Antibody variants against a molybdopterin synthase subunit

The target is the molybdopterin synthase sulfur carrier subunit from Agaricomycetes.

Target sequence: MSTSAPPEITVLYFAAASTATGLTVERVPLPSGEPLPLTSLADLLVSRHPKTNLDKVLLSSQWSVDADMVDEPEKVVLKGGEEVAVICPVSGG

Starting antibody Fv, numbered sequentially along each chain: VH: QVQLVQSGAEVKKPGASVKVSCKAFGYNFLSNLIHWVRQAPGQGLEWVGWIFPGDGATRYAQKFQGRVTMTRDTSISTAYMELSRLRSDDTAVYYCARDSLFKLLKVPSWGQGTMVTVSS VL: DIQMTQSPSSVSASVGDRVTIACQASQYIRRLLNWYQQRPGKAPQLLIYKASNLESGVPSRFSGSGSGTDFTLTINSLQPEDFATYYCQQFSLTAITFGGGTKLEIK

Predicted starting complex, target first:
């Protein structure tokens, strides 16, 4: 069986992000099946949840990819199968 | 420093329910997952589910969907697991375990376990 | 759910031996696999996280390797305290699955 579906990531929403989306988990196909820069993920998620405050929540949030906090989002590319968590700022500082 | 203290052993009859508690100390209860894992006598580990105390979100293993409810009381930093319609094969030690979302999803801190015995 | 197949189910070995324990995932899990040690009557303890990273305080005679679906825990030069049961665990926030365990017994 050849490839029949685009690769997906799993997005987990906590706290304000969960409230904004009404979800705790979402499977998100990568656009056109191509690898997605992590820096582009916020716009993709916002487009999937219009008329919410998710855009504001994501501006103040950090990413975790496969259980690692991401220090440099510009260096991360999502290829499919990753678990990406939206983390409300815990350092507050 | 991090400590999870569970409620005492329970003996139940088939068809009953059990609610096990897990009180957290030494860390931010609201910012970490609590997993529940069970182990039948002489058997391996089996994941039951997790709760995120910050918003109460849960996820359950498919085997337990419909029979398990995980809750928490944030005012006393305590998580709960309730398992209903008990069967003899639910006899196990039930562990709670802390998972830090910010340092890698590893489960380094476990409660002492709660023995639940289901017998007629 | 992802199924984890652990082998062997038991192994007898002597102090000083090298032991290898295998774990196979039913689906690709990249490196999202942990190893735990459990002594009788005790809660499990984390040894290895993300396939190959030693948890703090774990002796260097323990090592992990693998990626994708096939993973290995190796114990070099067994010590008396290493006789225990070992579990692999695939990690996913949507589902968590343990292997069936490998009991390491003194020969």
């Amino acid at each position: 069986m050849s490839t029949s579906a685009p690769p997906e990531i799993t997005v987990l929403y906590f706290a304000a992000a969960s409230t904004a989306t009404g979800l705790t988990v979402e499977r998100v196909p990568l656009p056109s099946g191509e690898p997605l820069p992590l820096t582009s993920l916020a716009d993709l998620l916002v487009s999937r949840h219009p008329k919410t405050n998710l855009d504001k929540v994501l501006l103040s949030s950090q990413w975790s990819v496969d259980a690692d906090m991401v220090d440099e989002p510009e260096k991360v590319v999502l290829k499919g199968g990753e678990e990406v968590a939206v983390i409300c700022p815990v350092s507050g500082g | 420093q991090v400590q999870l203290v569970q409620s005492g052993a329970e003996v139940k009859k088939p068809g009953a329910s059990v609610k096990v508690s897990c009180k957290a100390f030494g860390y931010n209860f609201l910012s970490n997952l609590i997993h529940w894992v069970r182990q039948a006598p002489g058997q391996g580990l089996e994941w039951v589910g997790w709760i995120f105390p910050g918003d109460g979100a849960t996820r359950y293993a498919q085997k337990f969907q419909g029979r398990v409810t995980m809750t928490r009381d944030t005012s006393i930093s305590t998580a709960y697991m309730e398992l209903s319609r008990l069967r003899s094969d639910d006899t196990a030690v039930y562990y709670c375990a802390r998972d830090s979302l910010f340092k890698l999803l590893k489960v380094p801190s476990w409660g002492q376990g709660t023995m639940v015995t289901v017998s007629s | 759910d992802i199924q984890m197949t652990q082998s062997p189910s038991s192994v007898s070995a002597s102090v000083g031996d090298r032991v290898t324990i295998a774990c196979q995932a039913s689906q690709y899990i990249r490196r999202l696999l942990n190893w735990y040690q459990q002594r009788p009557g005790k809660a499990p303890q984390l040894l290895i996280y993300k396939a190959s990273n030693l948890e703090s305080g774990v002796p260097s005679r323990f090592s992990g390797s693998g990626s994708g679906t096939d993973f290995t825990l190796t114990i070099n030069s067994l010590q008396p305290e290493d006789f225990a049961t070992y579990y692999c665990q695939q990690f996913s926030l949507t589902a968590i699955t343990f292997g069936g365990g490998t009991k390491l017994e003194i020969k």

All structures and binding outcomes here are computed predictions, not measurements.

The first trial changes VL S to H at position 92 and VL L to Y at position 93. Both original residues hydrogen-bond to target E83, the leucine through its backbone while also touching target L12. Should I expect this to boost binding? No, expect a large decline. The variant cannot be placed reliably on the target, perhaps because the rings crowd this site.

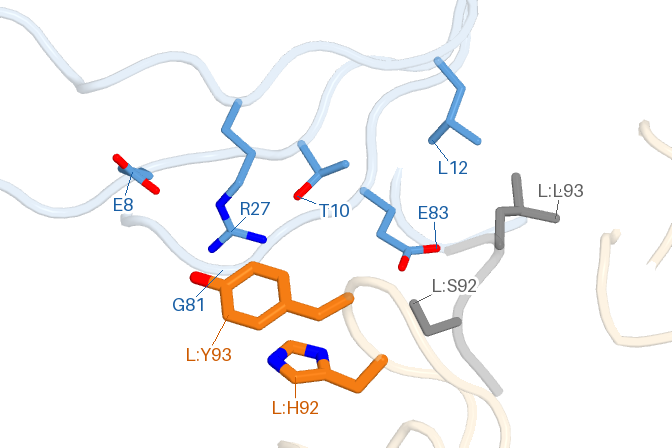
VL S92H and L93Y are overlaid on the earlier pose near target L12 and E83, with old side chains gray, new ones orange and target residues blue. In every panel, a dashed line is a polar contact in that particular model; a bond that most other predictions lack is treated as absent in the text.

The next trial changes VH A to G at position 57 and VH F to R at position 102. The alanine has no steady contact, while the phenylalanine rests against target M69 and I87. Is this variant predicted to bind more strongly or weakly than the running best? More strongly, and it becomes the running best. VH R102 keeps the methionine contact and VH G57 grazes target T24. VH W50 and L104 gain packing against target T24 and A67, respectively, so the benefit may come from neighbors settling closer.

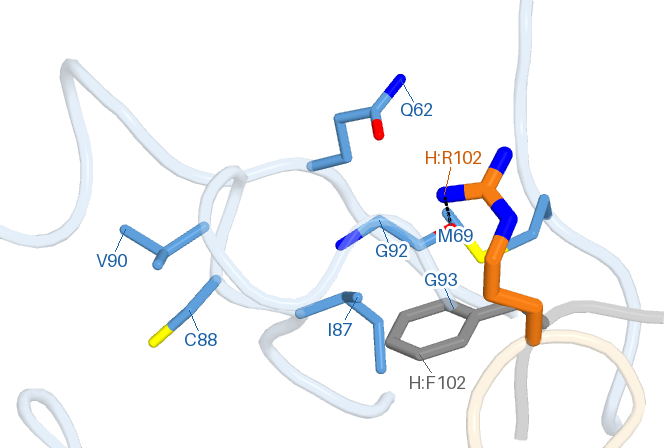
VH F102R is shown near target Q62, M69 and I87.

Now come VH G to V at position 57 and VL R to Y at position 30. The glycine grazes target T24, and the arginine bonds with target D66 and the G81 backbone. Is predicted binding tighter, looser or the same? Much looser. No dependable pose emerges, possibly because of lost charge pairing or added bulk.

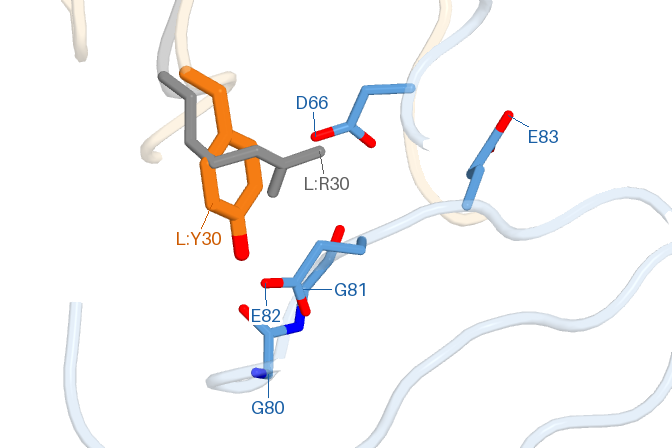
VL R30Y is overlaid on the earlier pose near target D66 and G81.

From those same contacts, another trial changes VH G to R at position 57 and VL R to K at position 30. Does this impair predicted binding? Yes, it is impaired. VH R57 hydrogen-bonds to target S18 and meets target T24, which VH W50 no longer touches. VL K30 keeps the salt bridge to target D66 but loses the backbone bond. These losses may outweigh the gains.

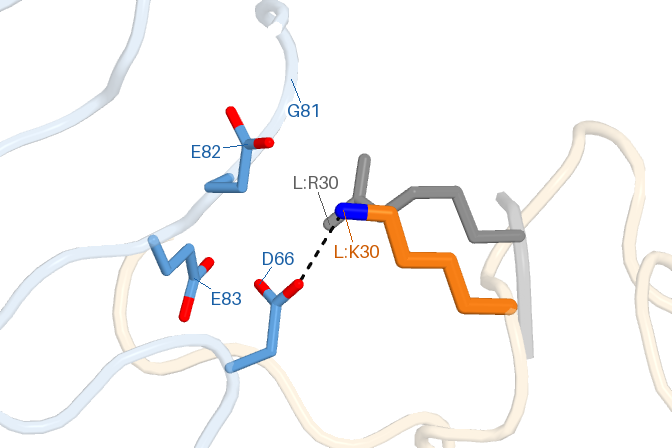
VL R30K is shown near target D66 and G81.

Next are VL L to K at position 32 and VL I to T at position 96. The leucine lies against target D66, and the isoleucine has no steady contact. Should I expect a boost in binding? Yes, a boost is likely, and both changes carry forward. VL K32 adds a salt bridge to target D66, while VL T96 finds no steady partner. The bridge may help here, but neither change is tested alone.

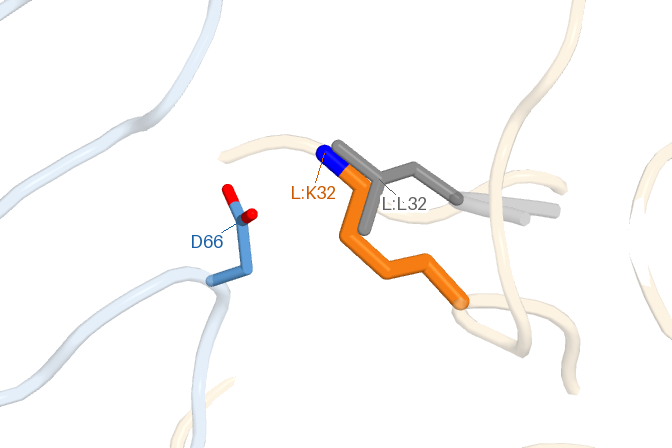
VL L32K is shown beside target D66.

This trial changes VL K to S at position 32 and VL S to H at position 92, replacing partners of target D66 and E83, respectively. Is the variant predicted to be stronger or weaker than the running best? Much weaker. Its placement is uncertain, and histidine may be too large for the serine's site.

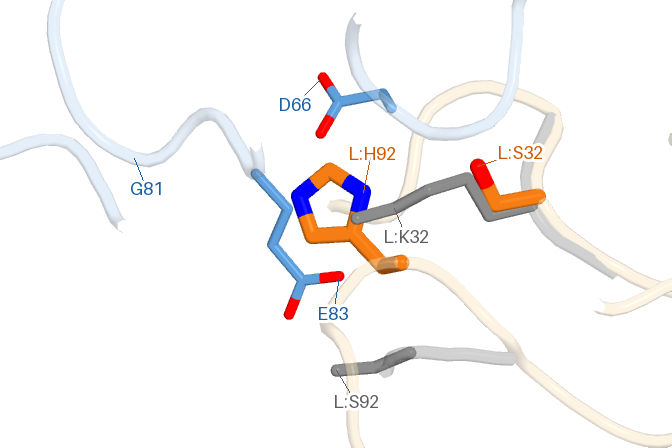
VL K32S and S92H are overlaid on the earlier pose near target D66 and E83.

Consider VH R to W at position 102 and VL K to R at position 32. The old arginine brushes target M69, and the lysine pairs with target D66. What is the computed verdict: tighter, looser or the same? Looser. VH W102 meets target I87, and VL R32 keeps the bridge while reaching target G81 and E83. However, VH W50 leaves target T24 and VL T94 loses a hydrogen bond to target E83, which may explain the decline.

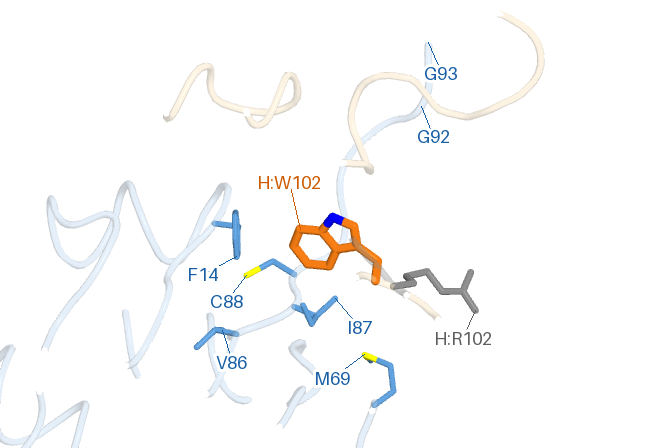
VH R102W is shown near target M69 and I87.

Another trial changes VH S to E at position 31 and VH L to I at position 101. The serine has no steady contact, while the leucine touches target F14 and I87. Does this impair predicted binding? No, it is left about intact, and the running best stays. VH I101 retains only target I87, and VH E31 has no steady partner. A similarly sized hydrophobic residue seems sufficient at VH 101.

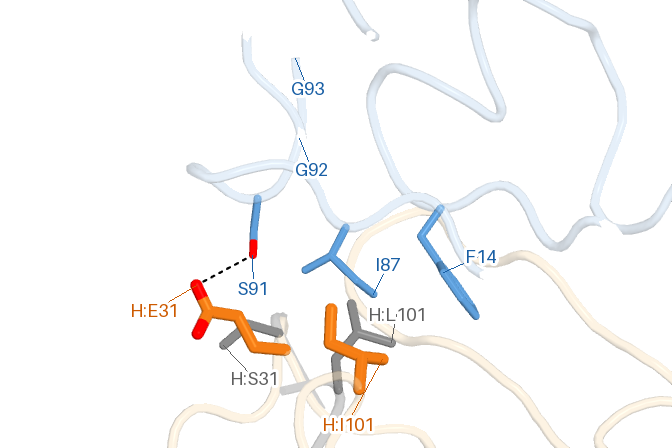
VH L101I and S31E are shown with target F14, I87 and S91.

Take VH L to K at position 104 and VL S to Y at position 92. The leucine contacts target A67, and the serine bonds to target E83. Should I expect better binding? No, expect a steep decline. No reliable pose is found. A charge beside alanine or a ring replacing serine could each fit poorly.

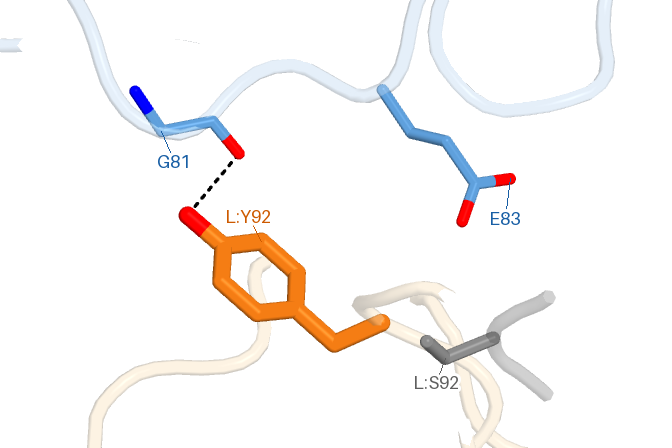
VL S92Y is shown near target G81 and E83.

The following trial changes VH D to T at position 55 and VH L to G at position 104. The aspartate hydrogen-bonds to the backbone of target A15, and the leucine contacts target A67. Is the modelled binder stronger or weaker than the running best? Much weaker. VH T55 touches target A15 without that bond. VH G104 makes only a backbone hydrogen bond with target A67, while VL K50 loses its bond there. Both lost bonding and lost packing may contribute.

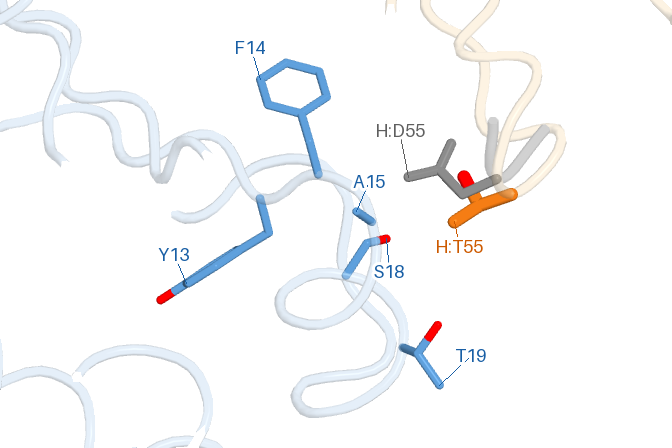
VH D55T is shown near target F14 and A15.

Now take VH S to T at position 31 and VL K to F at position 50. The serine lacks a steady partner, while the lysine bonds with target D68 and the A67 backbone. Is expected binding tighter, looser or the same? Much looser. VH T31 reaches target V90, but VL F50 only skims target D66. An uncharged ring probably cannot make up for lysine's salt bridge.

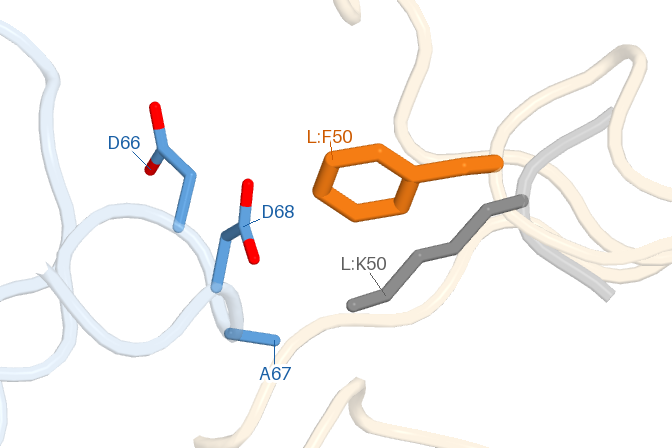
VL K50F is shown near target D66, A67 and D68.

This trial changes VH S to D at position 31 and VH R to F at position 102. The serine has no steady contact, and the arginine brushes target M69. Does predicted binding suffer? Yes, it does. VH D31 finds no steady partner, while VH F102 lies against target M69 and I87. The cost may lie elsewhere, as VH W50 and L105 lose their packing against target T24 and A67.

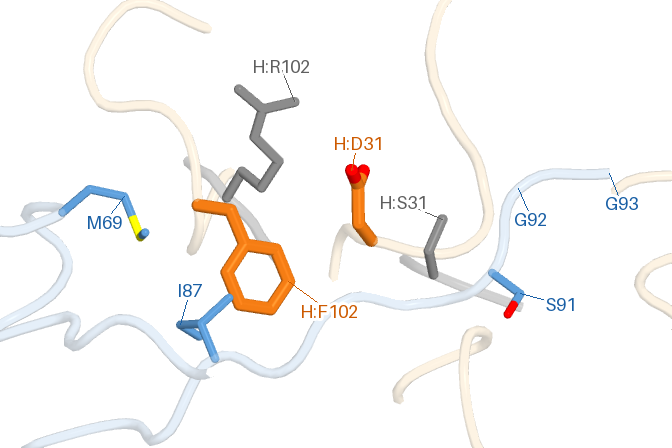
VH R102F and S31D are shown with target M69, I87 and S91.

Next come VH L to W at position 33 and VH L to V at position 104. The former leucine grazes target F14, and the latter contacts target A67. Should I expect this to boost binding? No, expect a large drop. There is no trustworthy pose, though tryptophan may crowd the site or valine may fall short of its partner.

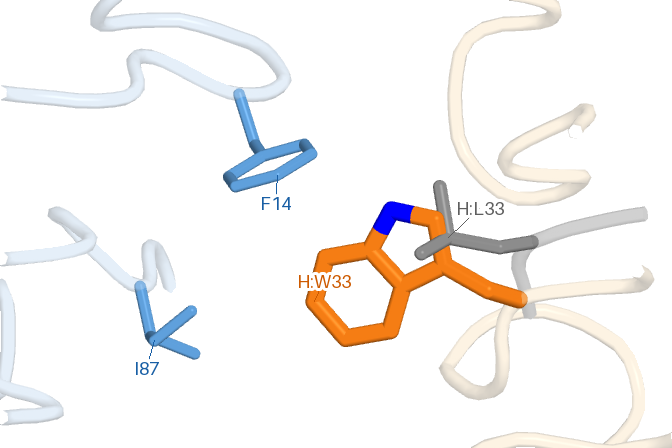
VH L33W is shown near target F14 and I87.

Another trial changes VL K to V at position 50 and VL S to H at position 92. The lysine engages target A67 and D68, and the serine target E83. Is predicted binding stronger or weaker than in the running best? Much weaker. The variant has no convincing placement, plausibly because two polar anchors are disturbed together.

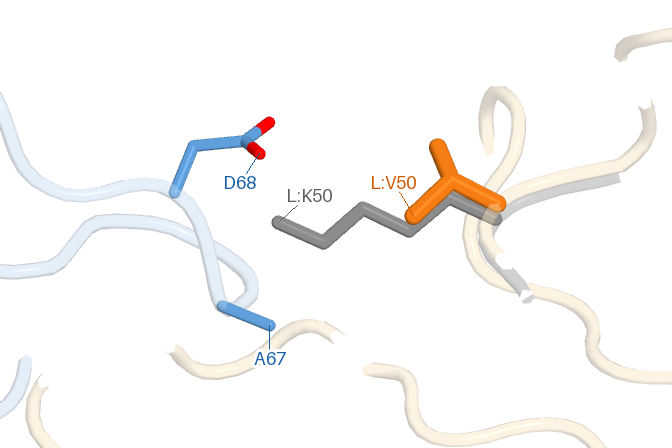
VL K50V is overlaid on the earlier pose near target A67 and D68.

Consider VH L to G at position 105 and VL K to L at position 32. The old leucine touches target A67, and the lysine pairs with target D66. Is computed binding tighter, looser or the same? Tighter, making this the running best. VH G105 has no steady contact, and VL L32 only brushes target D66 and A67. Yet VH L33, W50 and R102 gain packing against target F14, L12 and M69, respectively. A closer overall fit may outweigh the lost salt bridge.

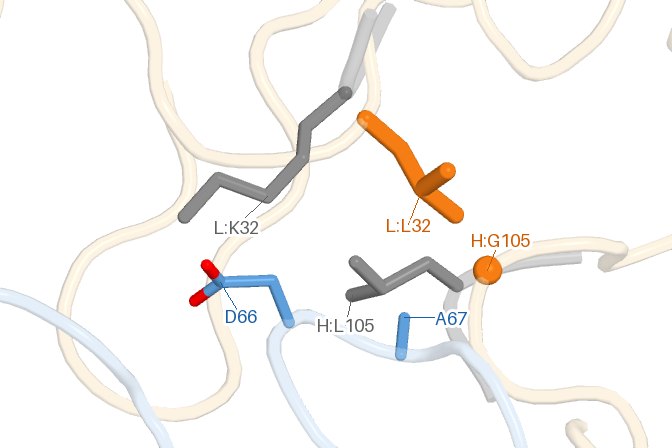
VL K32L and VH L105G are shown near target D66 and A67.

This trial changes VH R to K at position 102 and VL S to A at position 92. The arginine now touches target M69 and I87 and hydrogen-bonds to target Q62 and the C88 backbone. The serine bonds to target E83. Does this impair predicted binding? Yes, it is impaired. VH K102 and VL A92 merely graze target M69 and E83, and VH W50 leaves target L12. Lysine's shorter reach and alanine's missing hydroxyl may both matter.

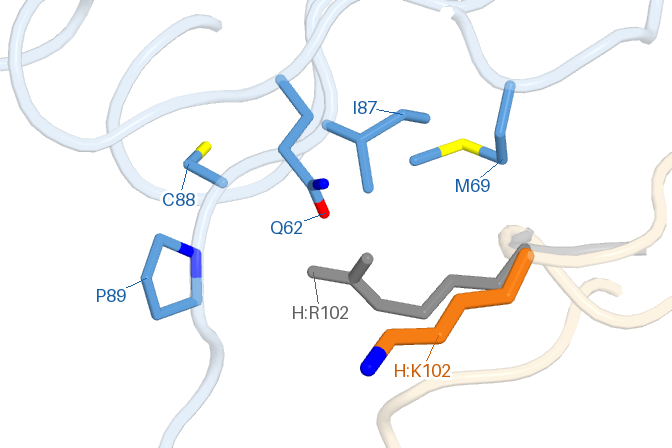
VH R102K is shown near target Q62, M69 and C88.

Now come VH L to W at position 101 and VL R to H at position 30. The leucine contacts target F14 and I87, and the arginine now pairs with target E82. Should I expect a boost in binding? No, expect a large decline. The pose is unresolved, with crowding and lost charge pairing both possible causes.

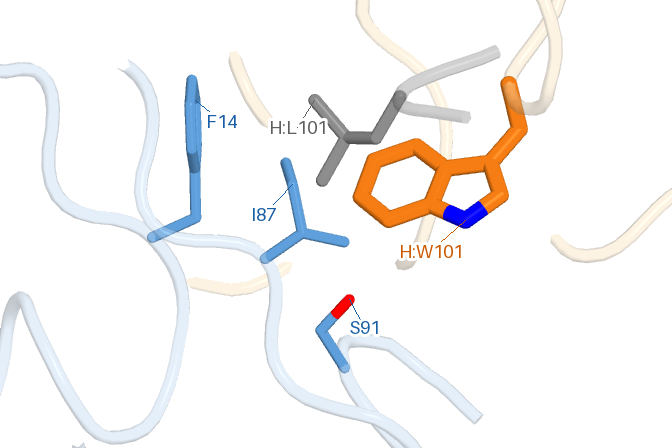
VH L101W is overlaid on the earlier pose near target F14 and I87.

The overall best design is: VH: QVQLVQSGAEVKKPGASVKVSCKAFGYNFLSNLIHWVRQAPGQGLEWVGWIFPGDGGTRYAQKFQGRVTMTRDTSISTAYMELSRLRSDDTAVYYCARDSLRKLGKVPSWGQGTMVTVSS VL: DIQMTQSPSSVSASVGDRVTIACQASQYIRRLLNWYQQRPGKAPQLLIYKASNLESGVPSRFSGSGSGTDFTLTINSLQPEDFATYYCQQFSLTATTFGGGTKLEIK

It carries VH G57, R102 and G105 and VL T96, with VL 32 back at its starting leucine. It has a confidently modelled interface and is predicted to bind far better than the start.

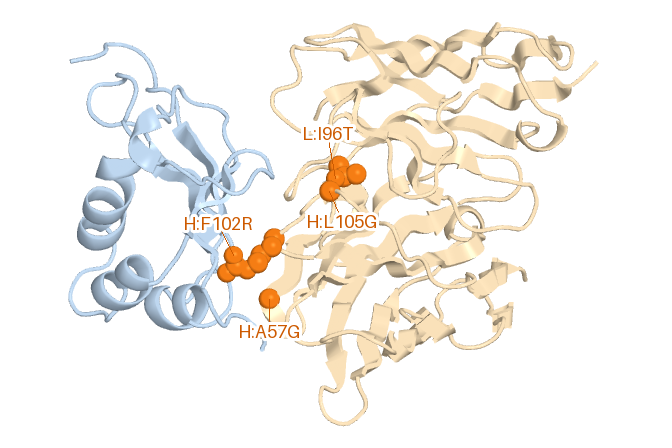
The whole final complex shows the target in pale blue and the binder in pale orange, with side chains that differ from the start as orange spheres.

The predictions favor hydrophobic cover for target F14 from VH L33, W50, F52 and L101, and for target A67 from VH L104 and VL F91. They favor arginine at VH 102, combining packing with hydrogen bonds, and aspartate at VH 55 for the target A15 backbone. The target's acidic residues suit positive or hydrogen-bonding partners: VL R30 for target E82, VL K50 for target D68, and VL S92, T94 and the L93 backbone for target E83. Glycine at VH 57 and 105 may leave room for neighbors, while a salt bridge from VL 32 is dispensable.

The predictions disfavor rings at VL 30 or 92, tryptophan at VH 33 or 101, uncharged residues at VL 50, and replacing VH L104. Because every trial pairs its changes, each single-position preference remains an inference.